Scientist: The target is acyl-coenzyme A thioesterase THEM4 from Bacteria division WOR-3: MPVKNSGNCFACGPNNEHGLRLDIRPNTEGVEFVFTPPARFQGWDGIVHGGIVSTLLDELIAWACSDRGFEAVTGELVVRFRKPLPVGRPVRGIGRIVREKGRLLVGESRLLDEAGETIAEAGGKMMKA

The starting minibinder is: QNYEVDQYSIIVPKKKAEKLLKDFKKFAKKNGLKEEPAKYPFYVYKSKDGKYAAHFYMSKYKDGNYNVYIALIYKQ

Computed backbone of the complex, before any changes:
């Protein structure tokens, strides 16, 4: 399944002025970002929208696939929300691939606050393009 | 509206990352920001009135290099 990226991705696209513009980079275990959500991504006052939290978690898994050399499309994302993510506070995202079988990549992602506590986490089933 | 955020990241050698942290702390203190509790390697500074904040994080990259993340936050 061919896919194309022209830099306009909502999550990491540098050319999407309305997006998150996440700067996702490899680390020793997979991929990561650090991001401080501005207020425009809130749902309830002062709290990042759950859909945005889900986008953060999905993108980490997608980049973990890319870090292994694969473009992949999300087939399933299961998100557990542990606590609200406040706007204006830093969040660290981490993502990694935990299993590869044929066209299937199984990934995990997690958002951590500045105290190292989990804000939300996800498991994902990604299909190689 | 409530929070405007300028944030930046870079990959640098370890020695440069340590210098960036030192300069970040000096910048924060020069601008009257106070250090808030955070787990290493996060460093969080906020102004007393809550209008300004600065955040620093670093992590190992590869080949002796580090990811460095810096954010400046202001609340309107």
């Amino acid at each position: 399944m061919p896919v194309k990226n022209s830099g306009n991705c909502f999550a990491c696209g540098p050319n999407n002025e309305h997006g998150l513009r996440l700067d996702i980079r490899p680390n020793t275990e997979g991929v990561e970002f650090v991001f401080t959500p501005p207020a425009r991504f809130q749902g309830w006052d002062g709290i990042v929208h759950g859909g945005i939290v889900s986008t953060l978690l999905d993108e980490l898994i997608a980049w973990a696939c890319s870090d292994r050399g694969f473009e992949a499309v999300t087939g399933e994302l299961v998100v557990r929300f542990r606590k609200p993510l406040p706007v204006g506070r830093p969040v660290r995202g981490i993502g990694r691939i935990v299993r590869e079988k044929g066209r299937l990549l199984v990934g995990e992602s997690r958002l951590l606050d500045e105290a190292g506590e989990t804000i939300a986490e996800a498991g994902g089933k990604m299909m190689k393009a | 509206q409530n929070y405007e955020v300028d944030q930046y990241s870079i990959i640098v050698p370890k020695k440069k990352a340590e210098k960036l942290l030192k300069d970040f702390k000096k910048f924060a203190k020069k601008n009257g920001l106070k250090e808030e509790p955070a787990k290493y390697p996060f460093y969080v500074y906020k102004s007393k009135d809550g209008k300004y904040a600065a955040h620093f994080y670093m992590s190992k990259y590869k080949d002796g290099n580090y990811n460095v993340y810096i954010a400046l936050i202001y609340k309107q």

All structures and outcomes here are inferred from computational predictions, not measured.

Is the effect of Y3S with V5S on affinity enhancing, neutral or detrimental?

Colleague: Neutral, by prediction, so the starting design remains the parent. In the binder's first strand, Tyr3 rests against target Val87 and Gly88, and Val5 against target Thr36 and Pro38. Neither small serine keeps a steady contact, which suggests this packing is dispensable here.

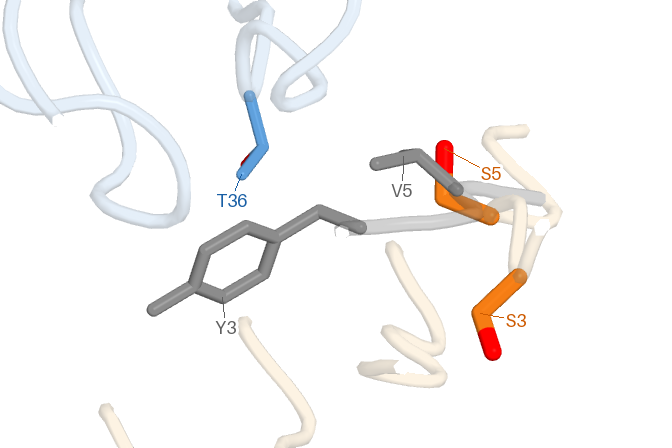
Y3S and V5S near target Thr36, with the old binder overlaid on the new pose, old side chains gray, new ones orange and target residues blue. Dashes in these pictures mark polar contacts in a single prediction; the discussion ignores those that don't recur across predictions.

Scientist: Which binds more tightly, the K39R, F42L mutant or the parent?

Colleague: The parent is predicted to. Binder Lys39, in a loop, makes a backbone hydrogen bond with target Glu114 and touches Ala115. Binder Phe42, in strand two, lies against target Val34, Pro90, Arg92 and Glu114. The mutant cannot be placed reliably. Leucine may cover that patch less well than a flat ring, but either substitution could be responsible.

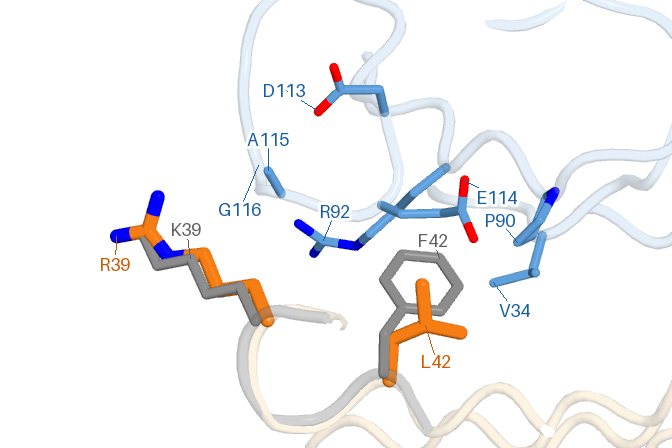
F42L and K39R near target Val34, Pro90, Arg92 and Glu114.

Scientist: Is F42G with Y61L likely to hurt the interaction?

Colleague: Yes, it is predicted to hurt, and no dependable pose emerges. Glycine removes the binder's Phe42 side chain altogether, while leucine replaces the third-strand tyrosine that meets target Pro26. Lost aromatic packing at either site is a plausible cause.

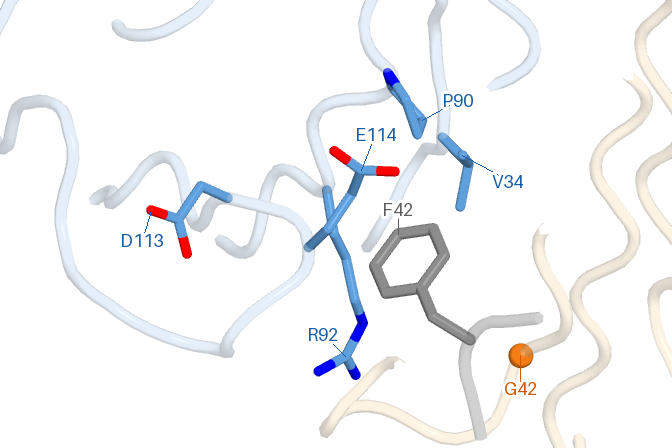
F42G near target Val34, Pro90, Arg92 and Glu114.

Scientist: Is the I73V mutant predicted to be the better binder?

Colleague: Yes, predicted better, and it becomes the parent. Binder Ile73, in strand four, sits against target Thr36, whereas the shorter valine only grazes Thr36 and Gly88. Elsewhere, binder Tyr3 gains a backbone hydrogen bond with target Ala39, and binder Ser9 gains packing against target Asp23. Trimming the side chain may let the sheet settle closer.

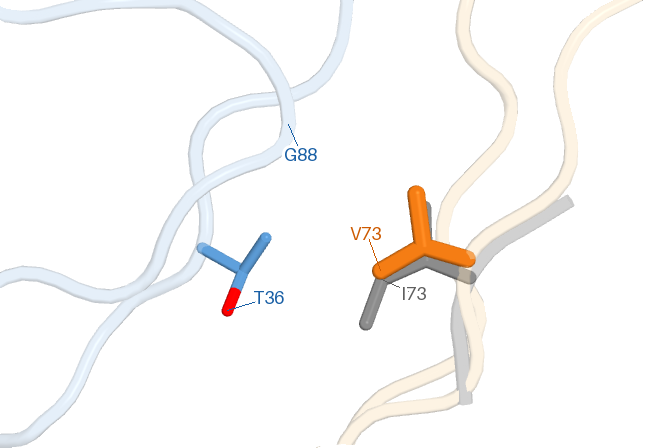
I73V near target Thr36 and Gly88.

Scientist: Does K39M with V44I make this a weaker binder?

Colleague: No, modelled binding is about unchanged, and the parent stays. Binder Met39 keeps the backbone bond to target Glu114, which needs no particular side-chain group, and touches Gly116 as well as Ala115. In the binder's second strand, Ile44 keeps valine's contact with target Glu114 and also reaches Pro90. The extra contacts bring no evident benefit.

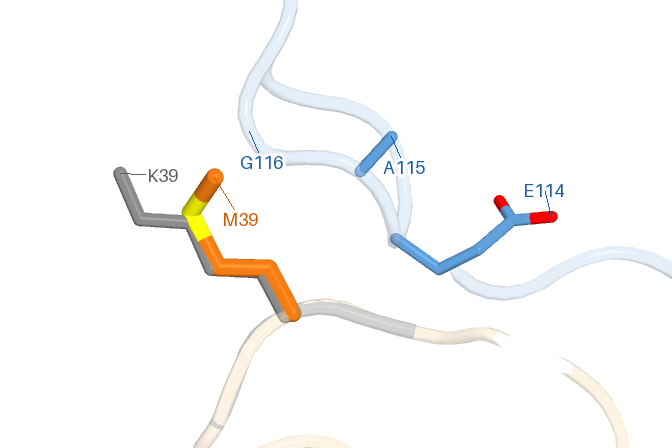
K39M near target Glu114, Ala115 and Gly116.

Scientist: Would ordering Y57W with V73T give me a better binder?

Colleague: No, the prediction is a far worse one, without a trustworthy pose. Binder Tyr57, in strand three, lies against target Val34 and Arg92 and hydrogen-bonds to that arginine. Tryptophan is bulkier and lacks the hydroxyl, so it may fit poorly. Threonine also makes binder position 73 more polar, and the two effects cannot be separated.

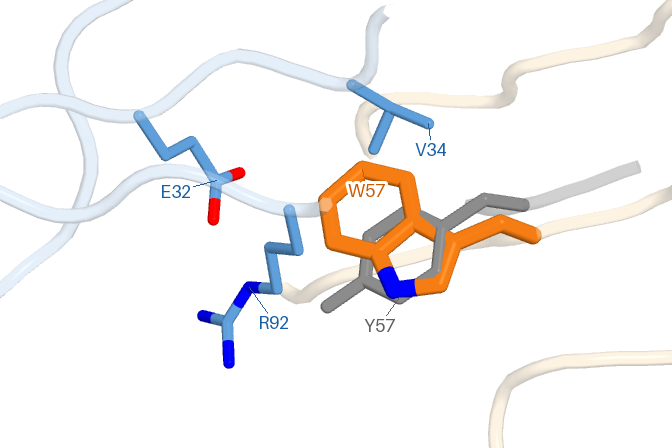
Y57W near target Glu32, Val34 and Arg92.

Scientist: How would you classify the effect of V44K on affinity?

Colleague: Detrimental, by prediction. Binder Lys44 retains valine's contact with target Glu114 and adds a salt bridge to it, but also brings its positive charge close to target Arg89. That repulsion may outweigh the new attraction.

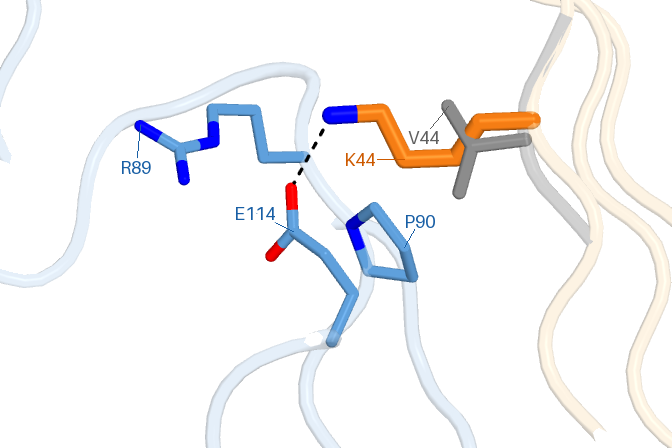
V44K near target Arg89, Pro90 and Glu114.

Scientist: Compare the I11T, N67H mutant with the parent: which binds more tightly?

Colleague: The mutant is predicted to, so both substitutions carry forward. In the binder's first strand, Thr11 hydrogen-bonds to target Arg25, where isoleucine only packed. In strand four, His67 keeps asparagine's contact with target Arg25 but trades a hydrogen bond to target Glu32 for one to the Pro26 backbone. Binder Tyr61 also picks up target Asn27. These polar partners seem to suit this target loop, though neither substitution can take the credit alone.

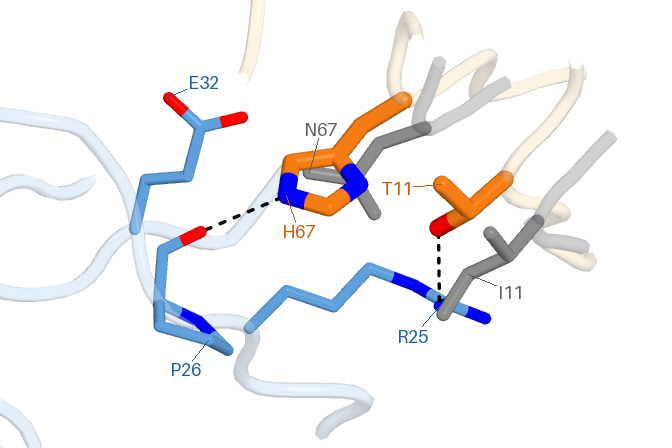
N67H and I11T near target Arg25, Pro26 and Glu32.

Scientist: Should I expect Q7L with Y61F to hurt the interaction?

Colleague: Yes, the predicted damage is large, and the placement becomes uncertain. Binder Gln7, in strand one, touches target Phe35 and Thr36 and hydrogen-bonds to the Thr36 backbone, which leucine's side chain cannot do. Binder Tyr61, beside target Pro26 and Asn27, loses its hydroxyl. Either missing polar group could matter.

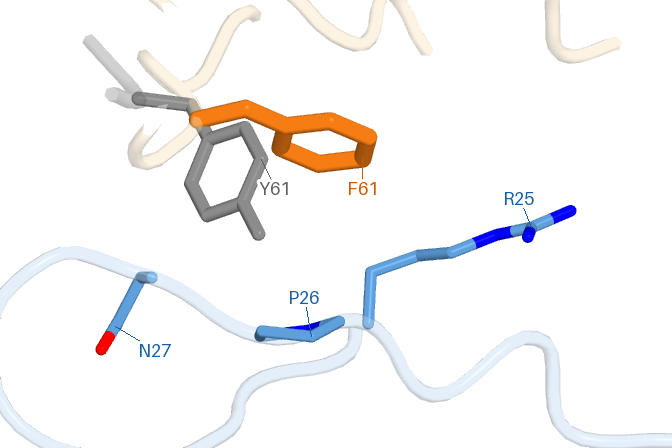
Y61F near target Arg25, Pro26 and Asn27.

Scientist: Is K39Y with F42D predicted to be the better binder?

Colleague: No, predicted far worse, and it docks differently. Binder Tyr39 leaves target Glu114 and Ala115 to pack against and hydrogen-bond with Arg110. Binder Asp42 forms a salt bridge with target Arg92 in place of the ring's broad packing. A small charged group is probably a poor match for the nonpolar target Val34 and Pro90, though the tyrosine may contribute too.

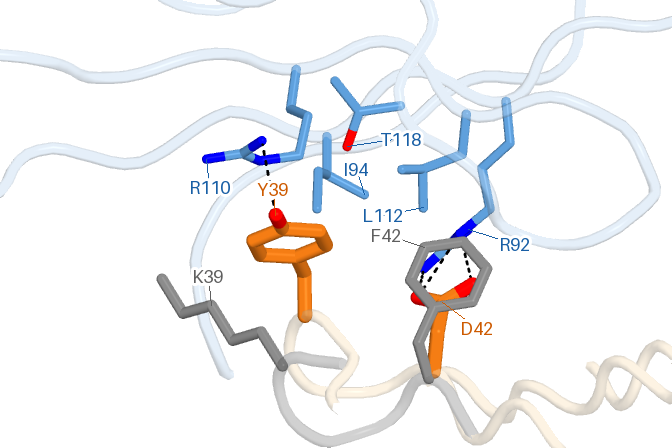
F42D and K39Y near target Arg92 and Arg110, with the old binder overlaid on the new pose.

Scientist: Does Y69E weaken binding?

Colleague: Yes, computed binding is far weaker. Binder Tyr69, in strand four, covers target Glu32, Phe33 and Val34 and hydrogen-bonds to Glu32. Glutamate gives that up and puts a negative charge near target Asp23, both likely penalties. Neighboring contacts rearrange too, with binder Gln7 losing its packing against target Phe35 and Thr36.

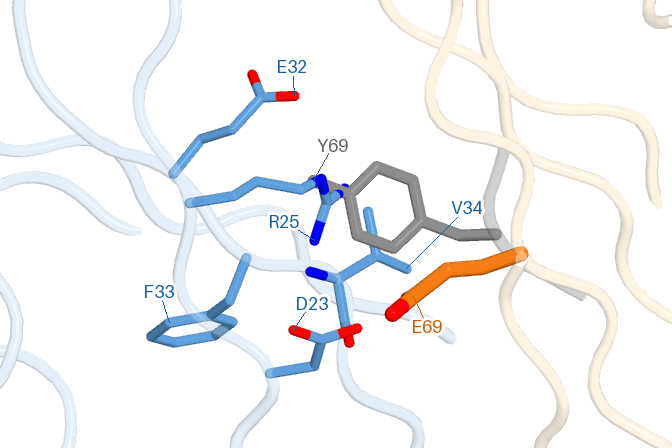
Y69E near target Asp23, Glu32, Phe33 and Val34.

Scientist: Would Y57Q with K62L give me a better binder than I have now?

Colleague: No, it is expected to be far worse, and has no reliable pose. Binder Lys62, in strand three, has no lasting target contact in the parent. That points to losing the binder's Tyr57 ring from target Val34 and Arg92, although an indirect effect of K62L remains possible.

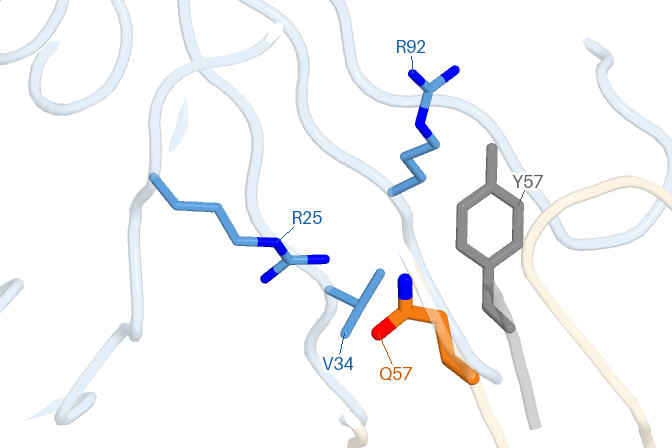
Y57Q near target Arg25, Val34 and Arg92.

Scientist: Is Q7A with Y69T enhancing, neutral or detrimental?

Colleague: Strongly detrimental to predicted affinity. Both shortened side chains lose their hold on the target stretch from Glu32 to Thr36, and binder Ser9 and Thr11 lose their hydrogen bonds to target Arg25. New contacts, including a salt bridge from binder Lys62 to target Asp67, apparently do not compensate.

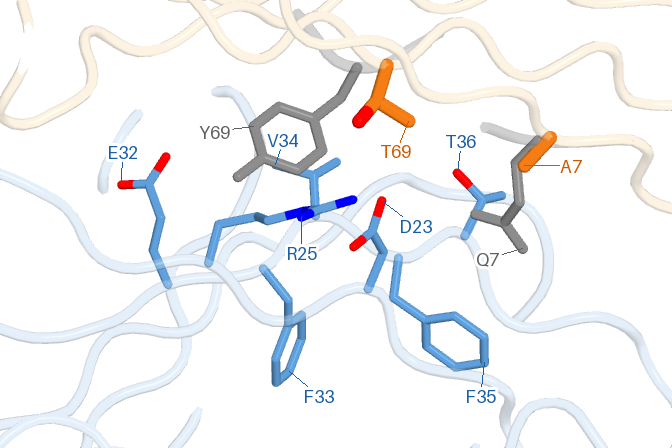
Y69T and Q7A near target Glu32, Phe33, Val34, Phe35 and Thr36.

Scientist: Which binds more tightly, the Y69F mutant or the parent?

Colleague: Neither; they are predicted to be about equivalent, so the parent keeps tyrosine. Binder Phe69 loses the hydrogen bond to target Glu32 but still covers Phe33 and Val34, and now touches Arg25. Binder Ser9 gains a backbone hydrogen bond to target Asp23. Set beside Y69E, this suggests the ring matters more than its hydroxyl.

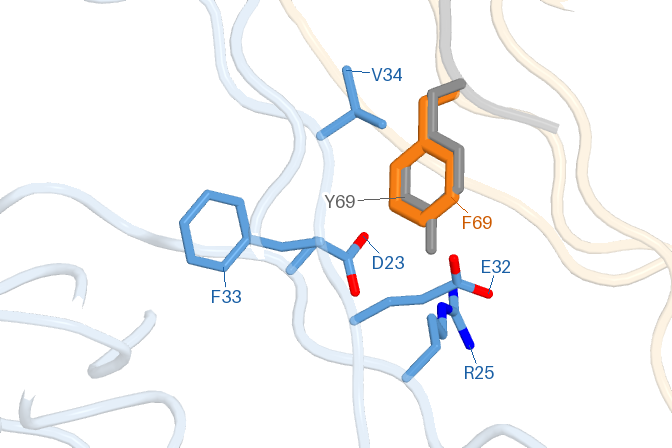
Y69F near target Arg25, Glu32, Phe33 and Val34.

Scientist: Is K39I with A71Y likely to harm the interaction?

Colleague: Yes, severely, according to the prediction, which finds no convincing pose. Binder Ala71, in strand four, just brushes target Thr36, and there may be no room for tyrosine. Branched isoleucine could also disturb the binder loop that bonds to target Glu114, even though methionine is tolerated there.

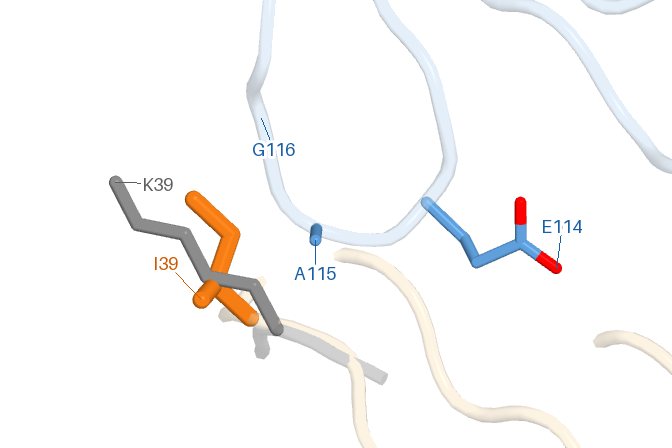
K39I near target Glu114, Ala115 and Gly116.

Scientist: Is the Y3F, Y61F mutant predicted to bind better?

Colleague: No, predicted worse. Binder Phe3 keeps target Val87 but loses Gly88 and Ala39, including the backbone bond, while binder Phe61 keeps target Pro26 but loses Asn27. Hydrogen bonds from binder Ser9 to target Arg25 and binder Tyr69 to target Glu32 also disappear. Removing the hydroxyls may shift the whole sheet, though which one matters is unresolved.

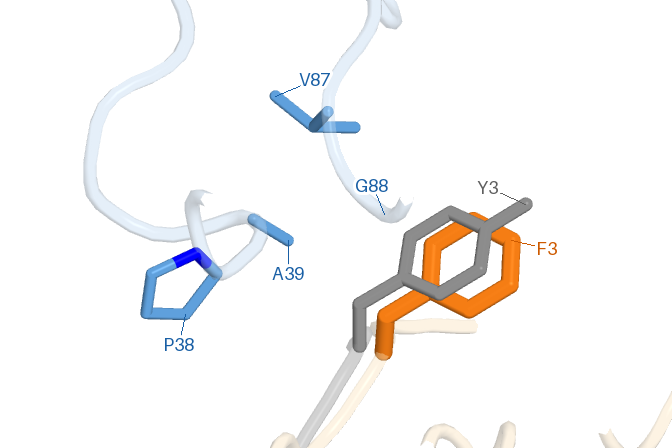
Y3F near target Ala39, Val87 and Gly88.

Scientist: Would ordering Q1D with Y8G give me a better binder?

Colleague: Yes, a better one by prediction, and it becomes the parent. At the binder's tip, Gln1 grazes target Ala39, and aspartate adds only faint contacts with target Gln42 and Val87. Binder Tyr8, in strand one, has no steady contact, and glycine merely skims target Asp23. These contacts do not explain the gain.

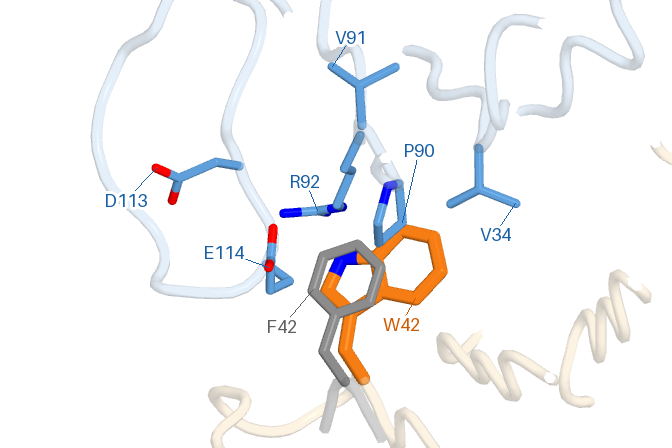
Q1D, with the old binder overlaid on the new pose and no target residue close enough to draw.

Scientist: How would you classify I10V with A38P?

Colleague: Strongly detrimental to predicted affinity.

Scientist: Before going further, that skips a mutant.

Colleague: It does, and the sequence from the Y3F, Y61F mutant onward needs correcting: F42W with Y69L comes before Q1D with Y8G, and is predicted to bind far worse than its parent, with no dependable pose. Tryptophan may crowd the target's Val34, Pro90 and Arg92 patch, while leucine removes the binder's ring over target Phe33 and Val34. Either could be responsible. Q1D with Y8G then follows, with the predicted gain already described.

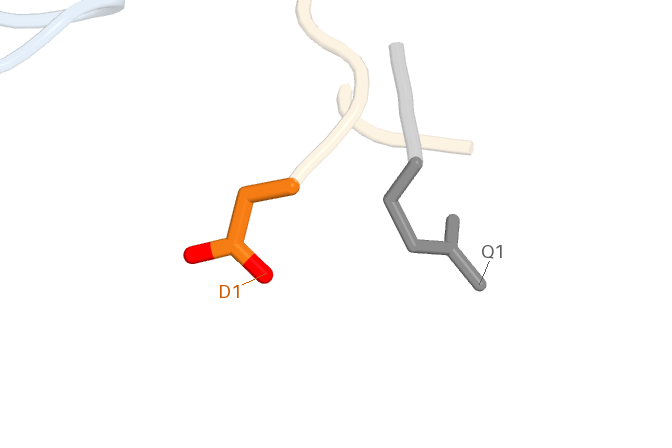
Q1D, with the old binder overlaid on the new pose.

Scientist: And what accounts for the outcome of I10V with A38P?

Colleague: Binder position 10, in strand one, grazes target Arg25 either way. Binder Pro38 touches target Glu114 as alanine does, but binder Lys39 loses its backbone bond to Glu114 and its contact with target Ala115, and binder Val44 loses Glu114 too. Proline's constrained backbone probably reshapes the loop.

Scientist: Which design is best overall?

Colleague: The one carrying Q1D, Y8G, I11T, N67H and I73V, predicted to bind far better than the start: DNYEVDQGSITVPKKKAEKLLKDFKKFAKKNGLKEEPAKYPFYVYKSKDGKYAAHFYMSKYKDGNYHVYIALVYKQ

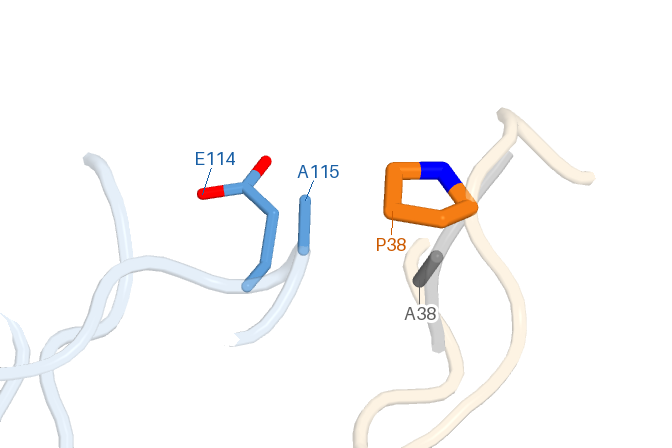
A38P near target Glu114 and Ala115.



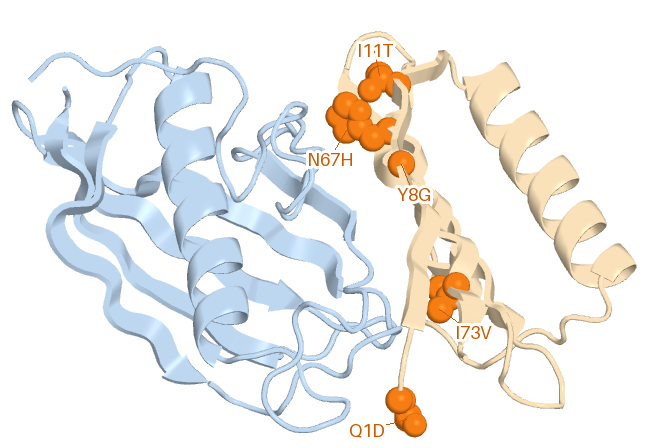
The final complex, with the target pale blue, the binder pale orange and side chains that differ from the start as orange spheres.

Scientist: What does this target want from a binder?

Colleague: The predictions favor aromatic rings around target Val34: binder Phe42, Tyr57, and tyrosine or phenylalanine at 69. Around them they favor hydrogen-bonding side chains, with binder Gln7 at the target's Thr36 backbone, and binder Ser9, Thr11 and His67 along the target loop from Asp23 to Pro26. They also favor keeping binder Tyr61, small residues at 71 and 73, and a loop whose backbone meets target Glu114 at binder position 39. They disfavor lysine at 44 and glutamate at 69, each near a like charge on the target. Paired substitutions further argue against proline at 38 and against enlarging or removing the rings at 42 and 57.